Client: What is the starting design, and how does it sit on its target?

Consultant: The target is a putative DNA gyrase inhibitory protein from Bacillota: MELQFELLADQQLAYMRRIGAYGEENYELMDKFKNWAGKNQLLNEDAIIYGIARDNPQITAPENCRYDVGIVVGADFKVNELEIERIEGGRYLIFKIEHTAAAVQEFWNGVFRILQEKNQIFDENRLILERYAVKLVEKGYCEFCVPIK

The starting design is a 93-residue helical minibinder: MKEKTAEEAIEEVDKKIDEMKEEVLKELKKLKKEGKLSKEKFKKIARKYAKKYAKIYSDLGKKKVEFSTIQKYILWYKIVGSSYIVLDLLEKL

Predicted starting complex, target first:
């Protein structure tokens, strides 16, 4: 696990949404999205895909929880199949990890302890982002972007 | 008498979840060794465990125990992490 501080600019995300209990079906959406993006020639070497769990399942009923998978696009991007939303920029602590289920679970289990050890404060007004840069995924890595104050 | 702290409640649930995972893995490995583990049967068993995992942490967060701000986010994101349980079990087979 490698940590980096990053100041992200606001980004435009063109995405697909699943509504339902968080589970394996979130990965099915990720696969569907990647296949769609590949067929539409959007997966160049600089492409960045995000996965975003939008809702806290302790507040939002599981069947209403939103999971988004999208690709970073330019301001003039338009495609009928996708919705567009802004990812809020700002300060993030970036966790680069192996792209395995075990590493991802270890990230979720330890992330807030690591923030405390690094004297960082979680920014509860923004979401933790799953970031899949094509260059890193090809090398077996993915990233989690944790918003900090 | 003294009630459980938030940290003790989380630890107790974490221990129960670890025990459940060990039992599920033992069941899955036995079925695989016996040649009785189809793709569909694996998914059914693994998804059942994943749903129990998520429900147990959801129920924990609803208890009248004083959780710190950080503990509330830990519970939220443990439920998000349940999305990876089926893949984690597959990787361990």
């Amino acid at each position: 696990m490698e940590l980096q501080f990053e100041l992200l600019a606001d980004q435009q995300l063109a995405y697909m949404r699943r509504i339902g209990a968080y589970g394996e079906e979130n990965y099915e959406l990720m696969d569907k999205f990647k296949n769609w993006a590949g067929k539409n020639q959007l997966l160049n070497e600089d492409a960045i895909i995000y996965g975003i769990a939008r809702d806290n399942p302790q507040i939002t009923a599981p069947e209403n929880c939103r999971y988004d998978v999208g690709i970073v696009v330019g301001a003039d991007f338009k495609v009928n199949e996708l919705e567009i939303e802004r990812i809020e920029g700002g300060r993030y602590l970036i966790f680069k990890i192996e792209h395995t289920a075990a590493a991802v679970q270890e990230f979720w289990n330890g992330v807030f302890r690591i923030l405390q050890e690094k004297n960082q404060i979680f920014d509860e007004n923004r979401l933790i982002l799953e970031r899949y840069a094509v260059k890193l995924v090809e090398k077996g890595y993915c990233e989690f972007c944790v918003p900090i104050k | 008498m003294k009630e459980k702290t938030a940290e003790e409640a989380i630890e107790e649930v974490d221990k129960k979840i670890d025990e459940m995972k060990e039992e599920v893995l033992k069941e899955l490995k036995k079925l695989k060794k016996e040649g009785k583990l189809s793709k569909e049967k694996f998914k059914k068993i693994a998804r059942k465990y994943a749903k129990k995992y998520a429900k147990i942490y959801s129920d924990l967060g609803k208890k009248k125990v004083e959780f710190s701000t950080i503990q509330k986010y830990i519970l939220w994101y443990k439920i998000v992490g349940s999305s990876y349980i089926v893949l984690d079990l597959l990787e361990k087979l």

The binder's third helix lies along the target, from Phe112 and Trp108, past the loop holding Pro57, to Ala101. Its second helix reaches the target's Glu24, Glu28 and Gln58. Every structure and binding effect here is a prediction, not a measurement.

Client: The first round is Trp76Phe. The binder's Trp76 rests on the target's Asp55, Asn56, Pro57 and Leu127, and hydrogen-bonds to the Asp55 backbone. Is the mutation positive, negative or null for affinity?

Consultant: Strongly positive, by prediction, so it becomes the template. Phe76 keeps the loop contacts but gives up the hydrogen bond and Leu127. The binder's Tyr73 and Tyr77 gain hydrogen bonds to the backbone of the target's Glu124 and Ile128, suggesting that the smaller ring lets the helix settle better.

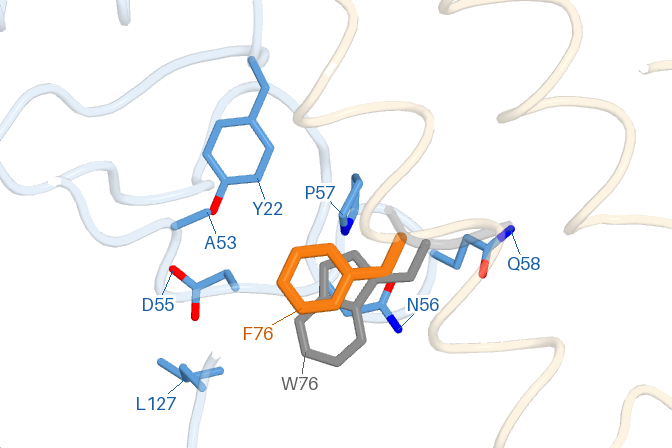
Trp76Phe beside the target's Asp55, Asn56, Pro57 and Leu127, with the old side chain gray, the new one orange and target residues blue. In every panel, a dashed line is a polar contact in that particular model; a bond that most other predictions lack is treated as absent in the text.

Client: The binder's Ile70 lies against the target's Phe112 and Phe122. True or false: with Ile70Glu, it binds less well than the template.

Consultant: True, as modelled, so the template stays. Glu70 touches Phe112 but loses Phe122. A charged carboxylate is probably a poor partner for this greasy, aromatic patch.

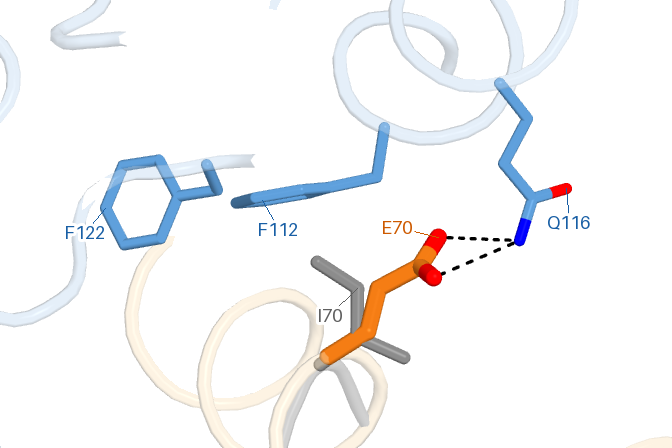
Ile70Glu with the target's Phe112, Gln116 and Phe122.

Client: The binder's Ser83 sits against the target's Gly23. How does the Ser83Tyr variant compare with the template?

Consultant: It is predicted to bind far more weakly and is dropped. No reliable bound arrangement emerges, so its contacts are unknown. A large ring plausibly lacks room so close to the target's backbone.

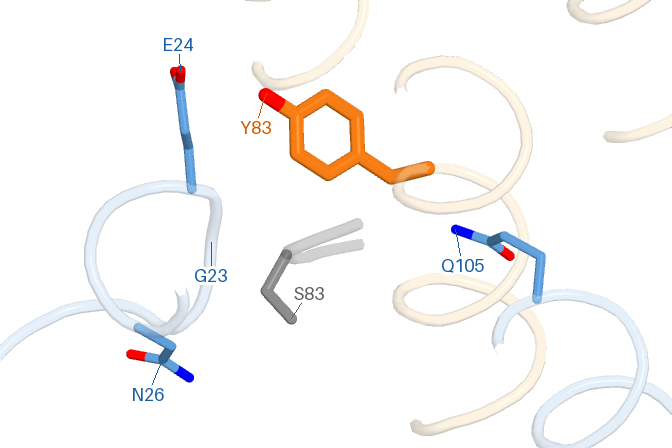
Ser83Tyr, laid onto the earlier design's pose, with the target's Gly23, Glu24, Asn26 and Gln105.

Client: The backbone of the binder's Gly81 hydrogen-bonds to the target's Gln105. What does Gly81Val do to binding?

Consultant: It severely impairs predicted binding, and glycine stays. Val81 meets the target's Gln105 and Trp108, but the hydrogen bond goes, while the binder's Val80 loses Trp108 and its Asp88 loses Ala101. The branched side chain seems to prop the helix away from the surface.

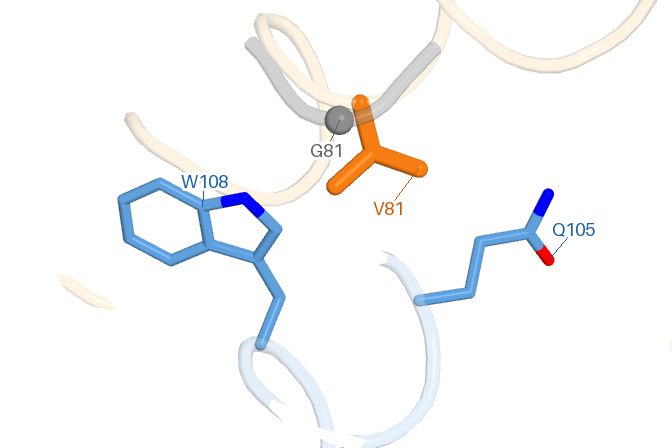
Gly81Val with the target's Gln105 and Trp108.

Client: The binder's Glu91 touches the target's Thr100 and Ala101 and hydrogen-bonds to the backbone of Ala101 and Ala102. Its Lys92 only grazes Ala102. Are Glu91Ser and Lys92Arg together tolerated without loss of affinity?

Consultant: Yes, with computed affinity about unchanged, so the template stands. Ser91 has no lasting contact, Arg92 still only grazes Ala102, and the binder's Asp88 now touches that residue. The glutamate's hydrogen bonds look dispensable, though a paired change could hide compensation.

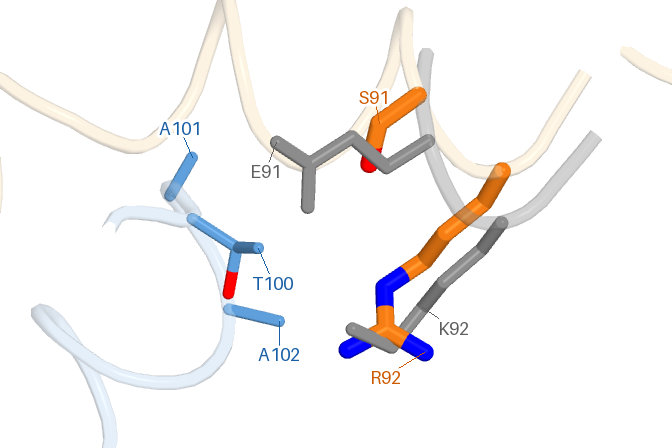
Glu91Ser and Lys92Arg with the target's Thr100, Ala101 and Ala102.

Client: The binder's Phe76 covers the target's Asp55, Asn56 and Pro57. Is Phe76Leu predicted to improve on the template?

Consultant: No, it is a large predicted step backward, and Phe76 stays. Leu76 keeps Asn56 and Pro57 but trades Asp55 for the target's Tyr22. The binder's Tyr73 loses its hydrogen bond to Glu124, Val80 loses Trp108 and Ser83 loses Gly23. With both tryptophan and leucine faring worse, this spot appears to want a flat ring of moderate size.

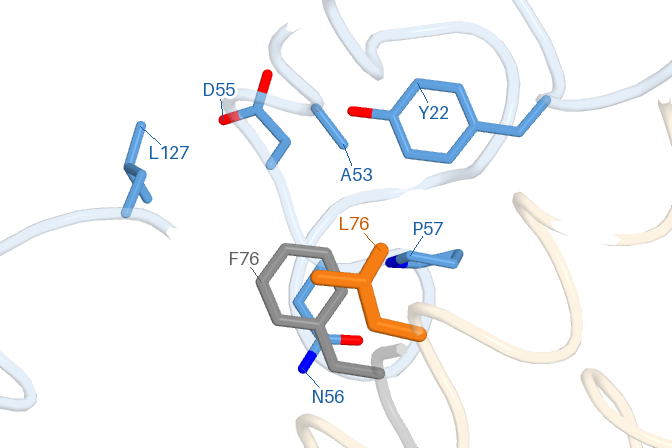
Phe76Leu with the target's Tyr22, Asp55, Asn56 and Pro57.

Client: The binder's Ile74 leans on the target's Phe112. Rate Ile74Leu as positive, negative or null for affinity.

Consultant: Null, going by the prediction, so it is not adopted. Leu74 makes the same contact, and the position of the branch seems to matter little.

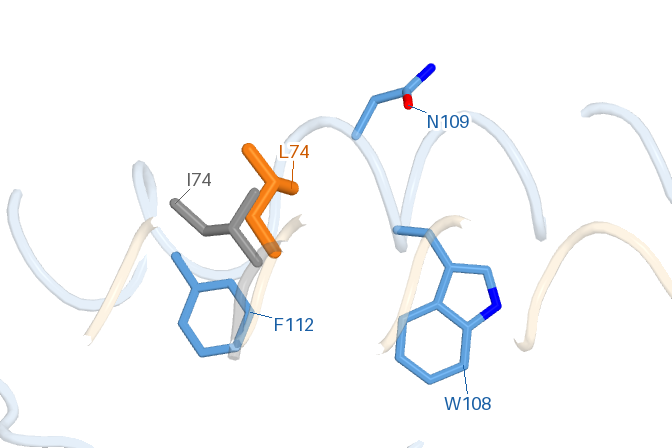
Ile74Leu with the target's Trp108, Asn109 and Phe112.

Client: Take Ile74Met, at that same contact with the target's Phe112. True or false: it no longer binds as well as the template.

Consultant: False; it is expected to bind about as well, and Ile74 remains. Met74 still reaches Phe112, although the binder's Tyr73 loses its hydrogen bond to the target's Glu124 backbone. Apparently several similar-sized hydrophobic side chains serve here.

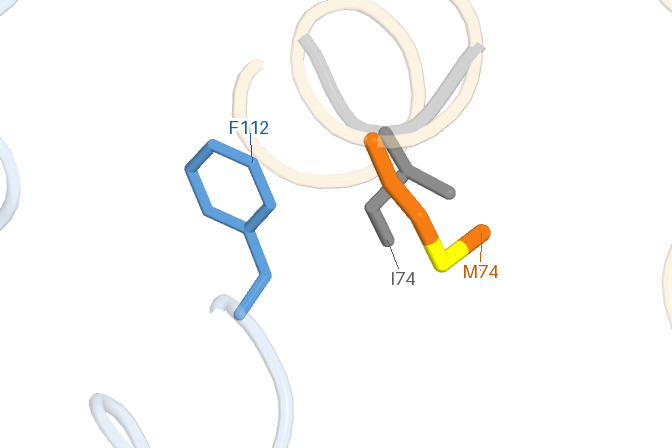
Ile74Met with the target's Phe112.

Client: On the second helix, the binder's Arg47 forms a salt bridge with the target's Glu24. Describe how Arg47Gln binds compared with the template.

Consultant: Its modelled binding is much the same, so arginine stays. Gln47 lies against Glu24 and hydrogen-bonds to it. A neutral polar partner evidently can stand in for the charged one.

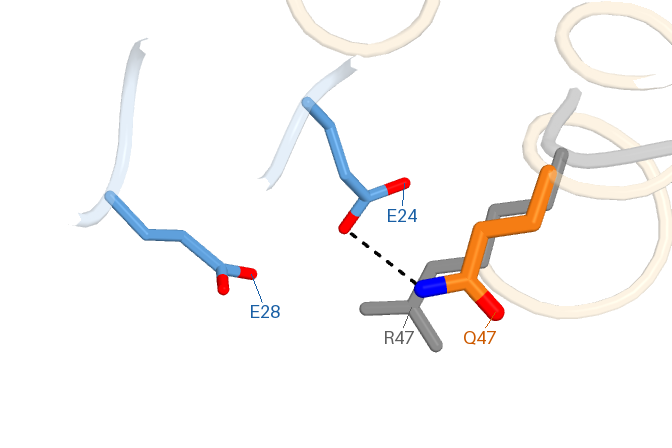
Arg47Gln with the target's Glu24 and Glu28.

Client: What does Lys92Arg do alone, given that the binder's Lys92 just brushes the target's Ala102?

Consultant: It leaves predicted binding essentially unchanged and is not kept. Arg92 is equally peripheral, which probably explains the result. The binder's Ile79 picks up the target's Tyr22, to no evident benefit.

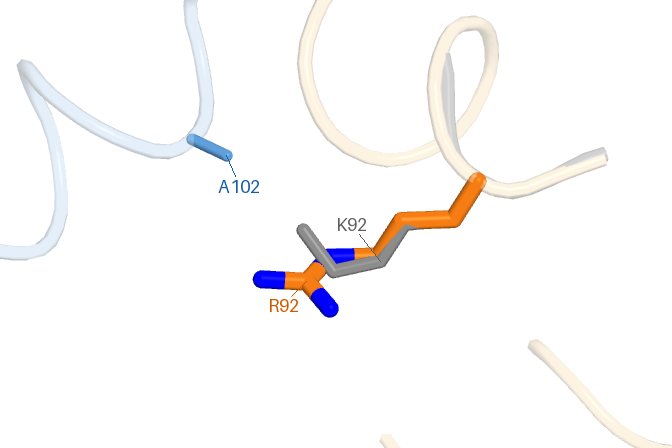
Lys92Arg with the target's Ala102.

Client: The binder's Tyr77 nestles against the target's Trp108, Phe112 and Ile128, and hydrogen-bonds to the Ile128 backbone. Is Tyr77Trp tolerated?

Consultant: No, much predicted affinity is lost, so tyrosine stays. Trp77 touches the target's Ala53 and Trp108, losing Phe112 and both links to Ile128. The binder's Tyr73 also lets go of Glu124, and Val80 of Trp108. The bulkier ring, lacking the hydroxyl, likely cannot sit as tyrosine does and displaces its neighbors.

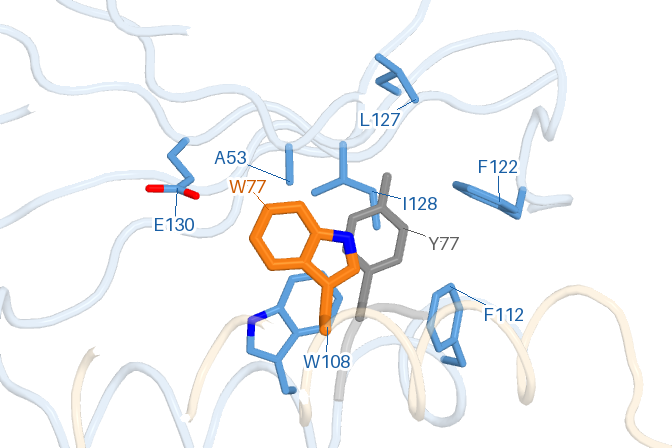
Tyr77Trp with the target's Ala53, Trp108, Phe112 and Ile128.

Client: The binder's Ser58, on the second helix, makes no consistent contact with the target. Is Ser58Leu an improvement?

Consultant: Yes, a predicted improvement, and it joins Phe76 in the template. Leu58 reaches the target's Pro57 and Gln58. It probably helps by covering the proline's nonpolar ring, which serine is too short to do.

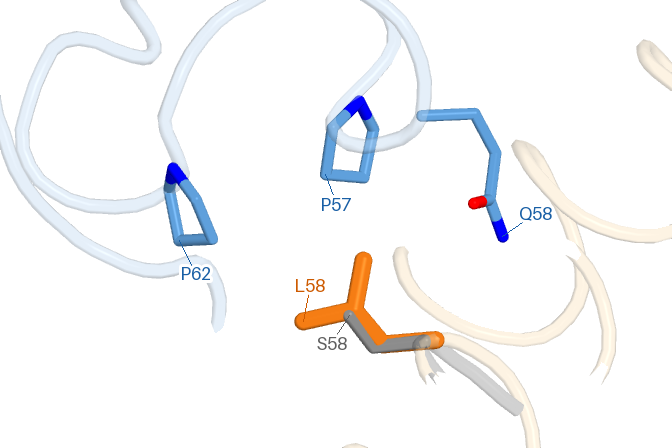
Ser58Leu with the target's Pro57, Gln58 and Pro62.

Client: The binder's Ile79 also rests on the target's Pro57. Is Ile79Phe positive, negative or null?

Consultant: Negative for computed affinity, so it is set aside. Phe79 keeps Pro57, but the binder's Leu58 loses it. Farther along, the binder's Tyr84 loses a hydrogen bond to the target's Tyr132, and Asp88 loses Ala101. The ring may crowd out the leucine and shift the helix.

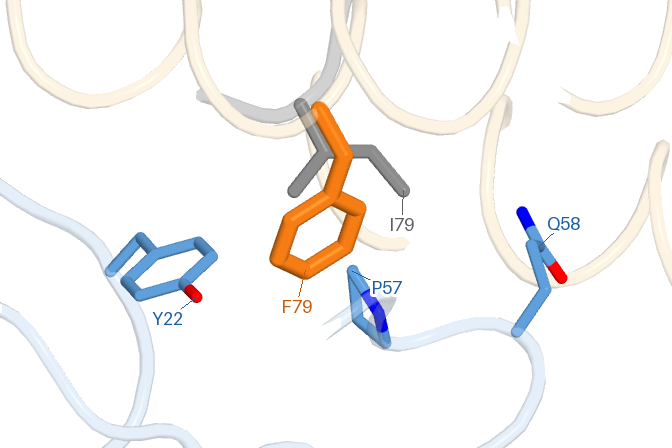
Ile79Phe with the target's Tyr22, Pro57 and Gln58.

Client: The binder's Lys78 hydrogen-bonds to the target's Asn109. Its Ser83 touches the target's Gly23 and hydrogen-bonds to that backbone and to Asn26. True or false: with Lys78Arg and Ser83Asn together, it binds less well than the template.

Consultant: False; it is predicted to bind better, and both enter the template. Arg78 lies against Asn109 and hydrogen-bonds to the backbone of the target's Trp108 and Asn109. Asn83 keeps serine's interactions and also packs against Asn26, while the binder's Ser82 gains a hydrogen bond to the target's Tyr22 backbone. The richer polar network is a plausible cause, but neither mutation can be credited alone.

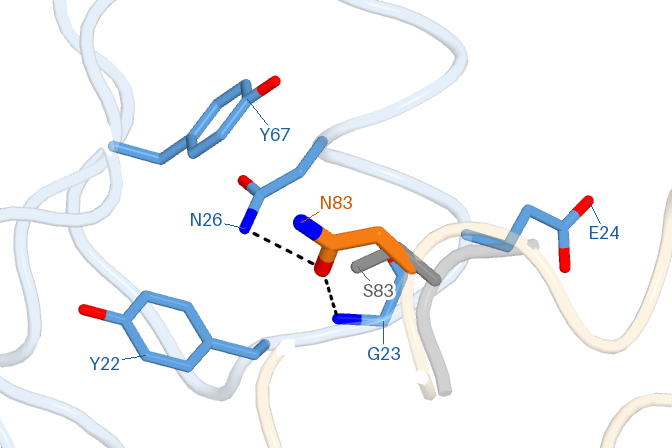
Ser83Asn with the target's Tyr22, Gly23, Glu24 and Asn26.

Client: The binder's Glu91 still touches the target's Thr100 and Ala101, with hydrogen bonds to the backbone of Ala101 and Ala102. How does Glu91Leu compare with the template?

Consultant: It binds more weakly in the prediction, so glutamate stays. Leu91 hardly reaches Ala101. Lost contacts don't fully explain this, since the Ser91 variant shed them without harm. Perhaps this exposed position prefers something polar.

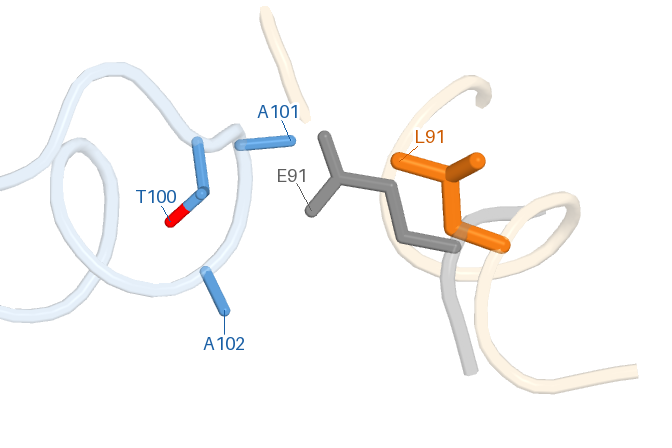
Glu91Leu with the target's Thr100, Ala101 and Ala102.

Client: Which design is best overall?

Consultant: The one carrying Ser58Leu, Trp76Phe, Lys78Arg and Ser83Asn, predicted to bind far better than the start, with a confidently modelled interface: MKEKTAEEAIEEVDKKIDEMKEEVLKELKKLKKEGKLSKEKFKKIARKYAKKYAKIYLDLGKKKVEFSTIQKYILFYRIVGSNYIVLDLLEKL

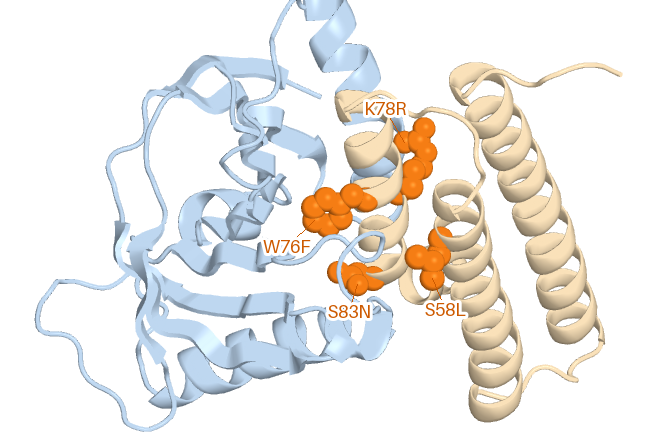
The whole final complex, with the target pale blue, the binder pale orange and side chains that differ from the start as orange spheres.

Client: So what does this target want from a binder?

Consultant: The predictions favor a closely seated helix with carefully sized aromatics: Phe76 on the target's Asp55 to Pro57 loop, and Tyr77 among the target's Trp108, Phe112 and Ile128. The binder's Gly81 seems to allow that close approach.

Around this core, they favor hydrophobic binder side chains, with Leu58 and Ile79 sharing the target's Pro57, and Ile70 and Ile74 on its Phe112. Position 74 accepts leucine or methionine too. For the target's polar spots near Asn109 and Asn26, they favor the binder's Arg78 and Asn83, taken as a pair. Binder positions 47 and 92 tolerate the polar swaps tried.

They disfavor extra bulk at binder positions 77, 79, 81 and 83, tryptophan or leucine at 76, a negative charge at 70, and leucine at 91.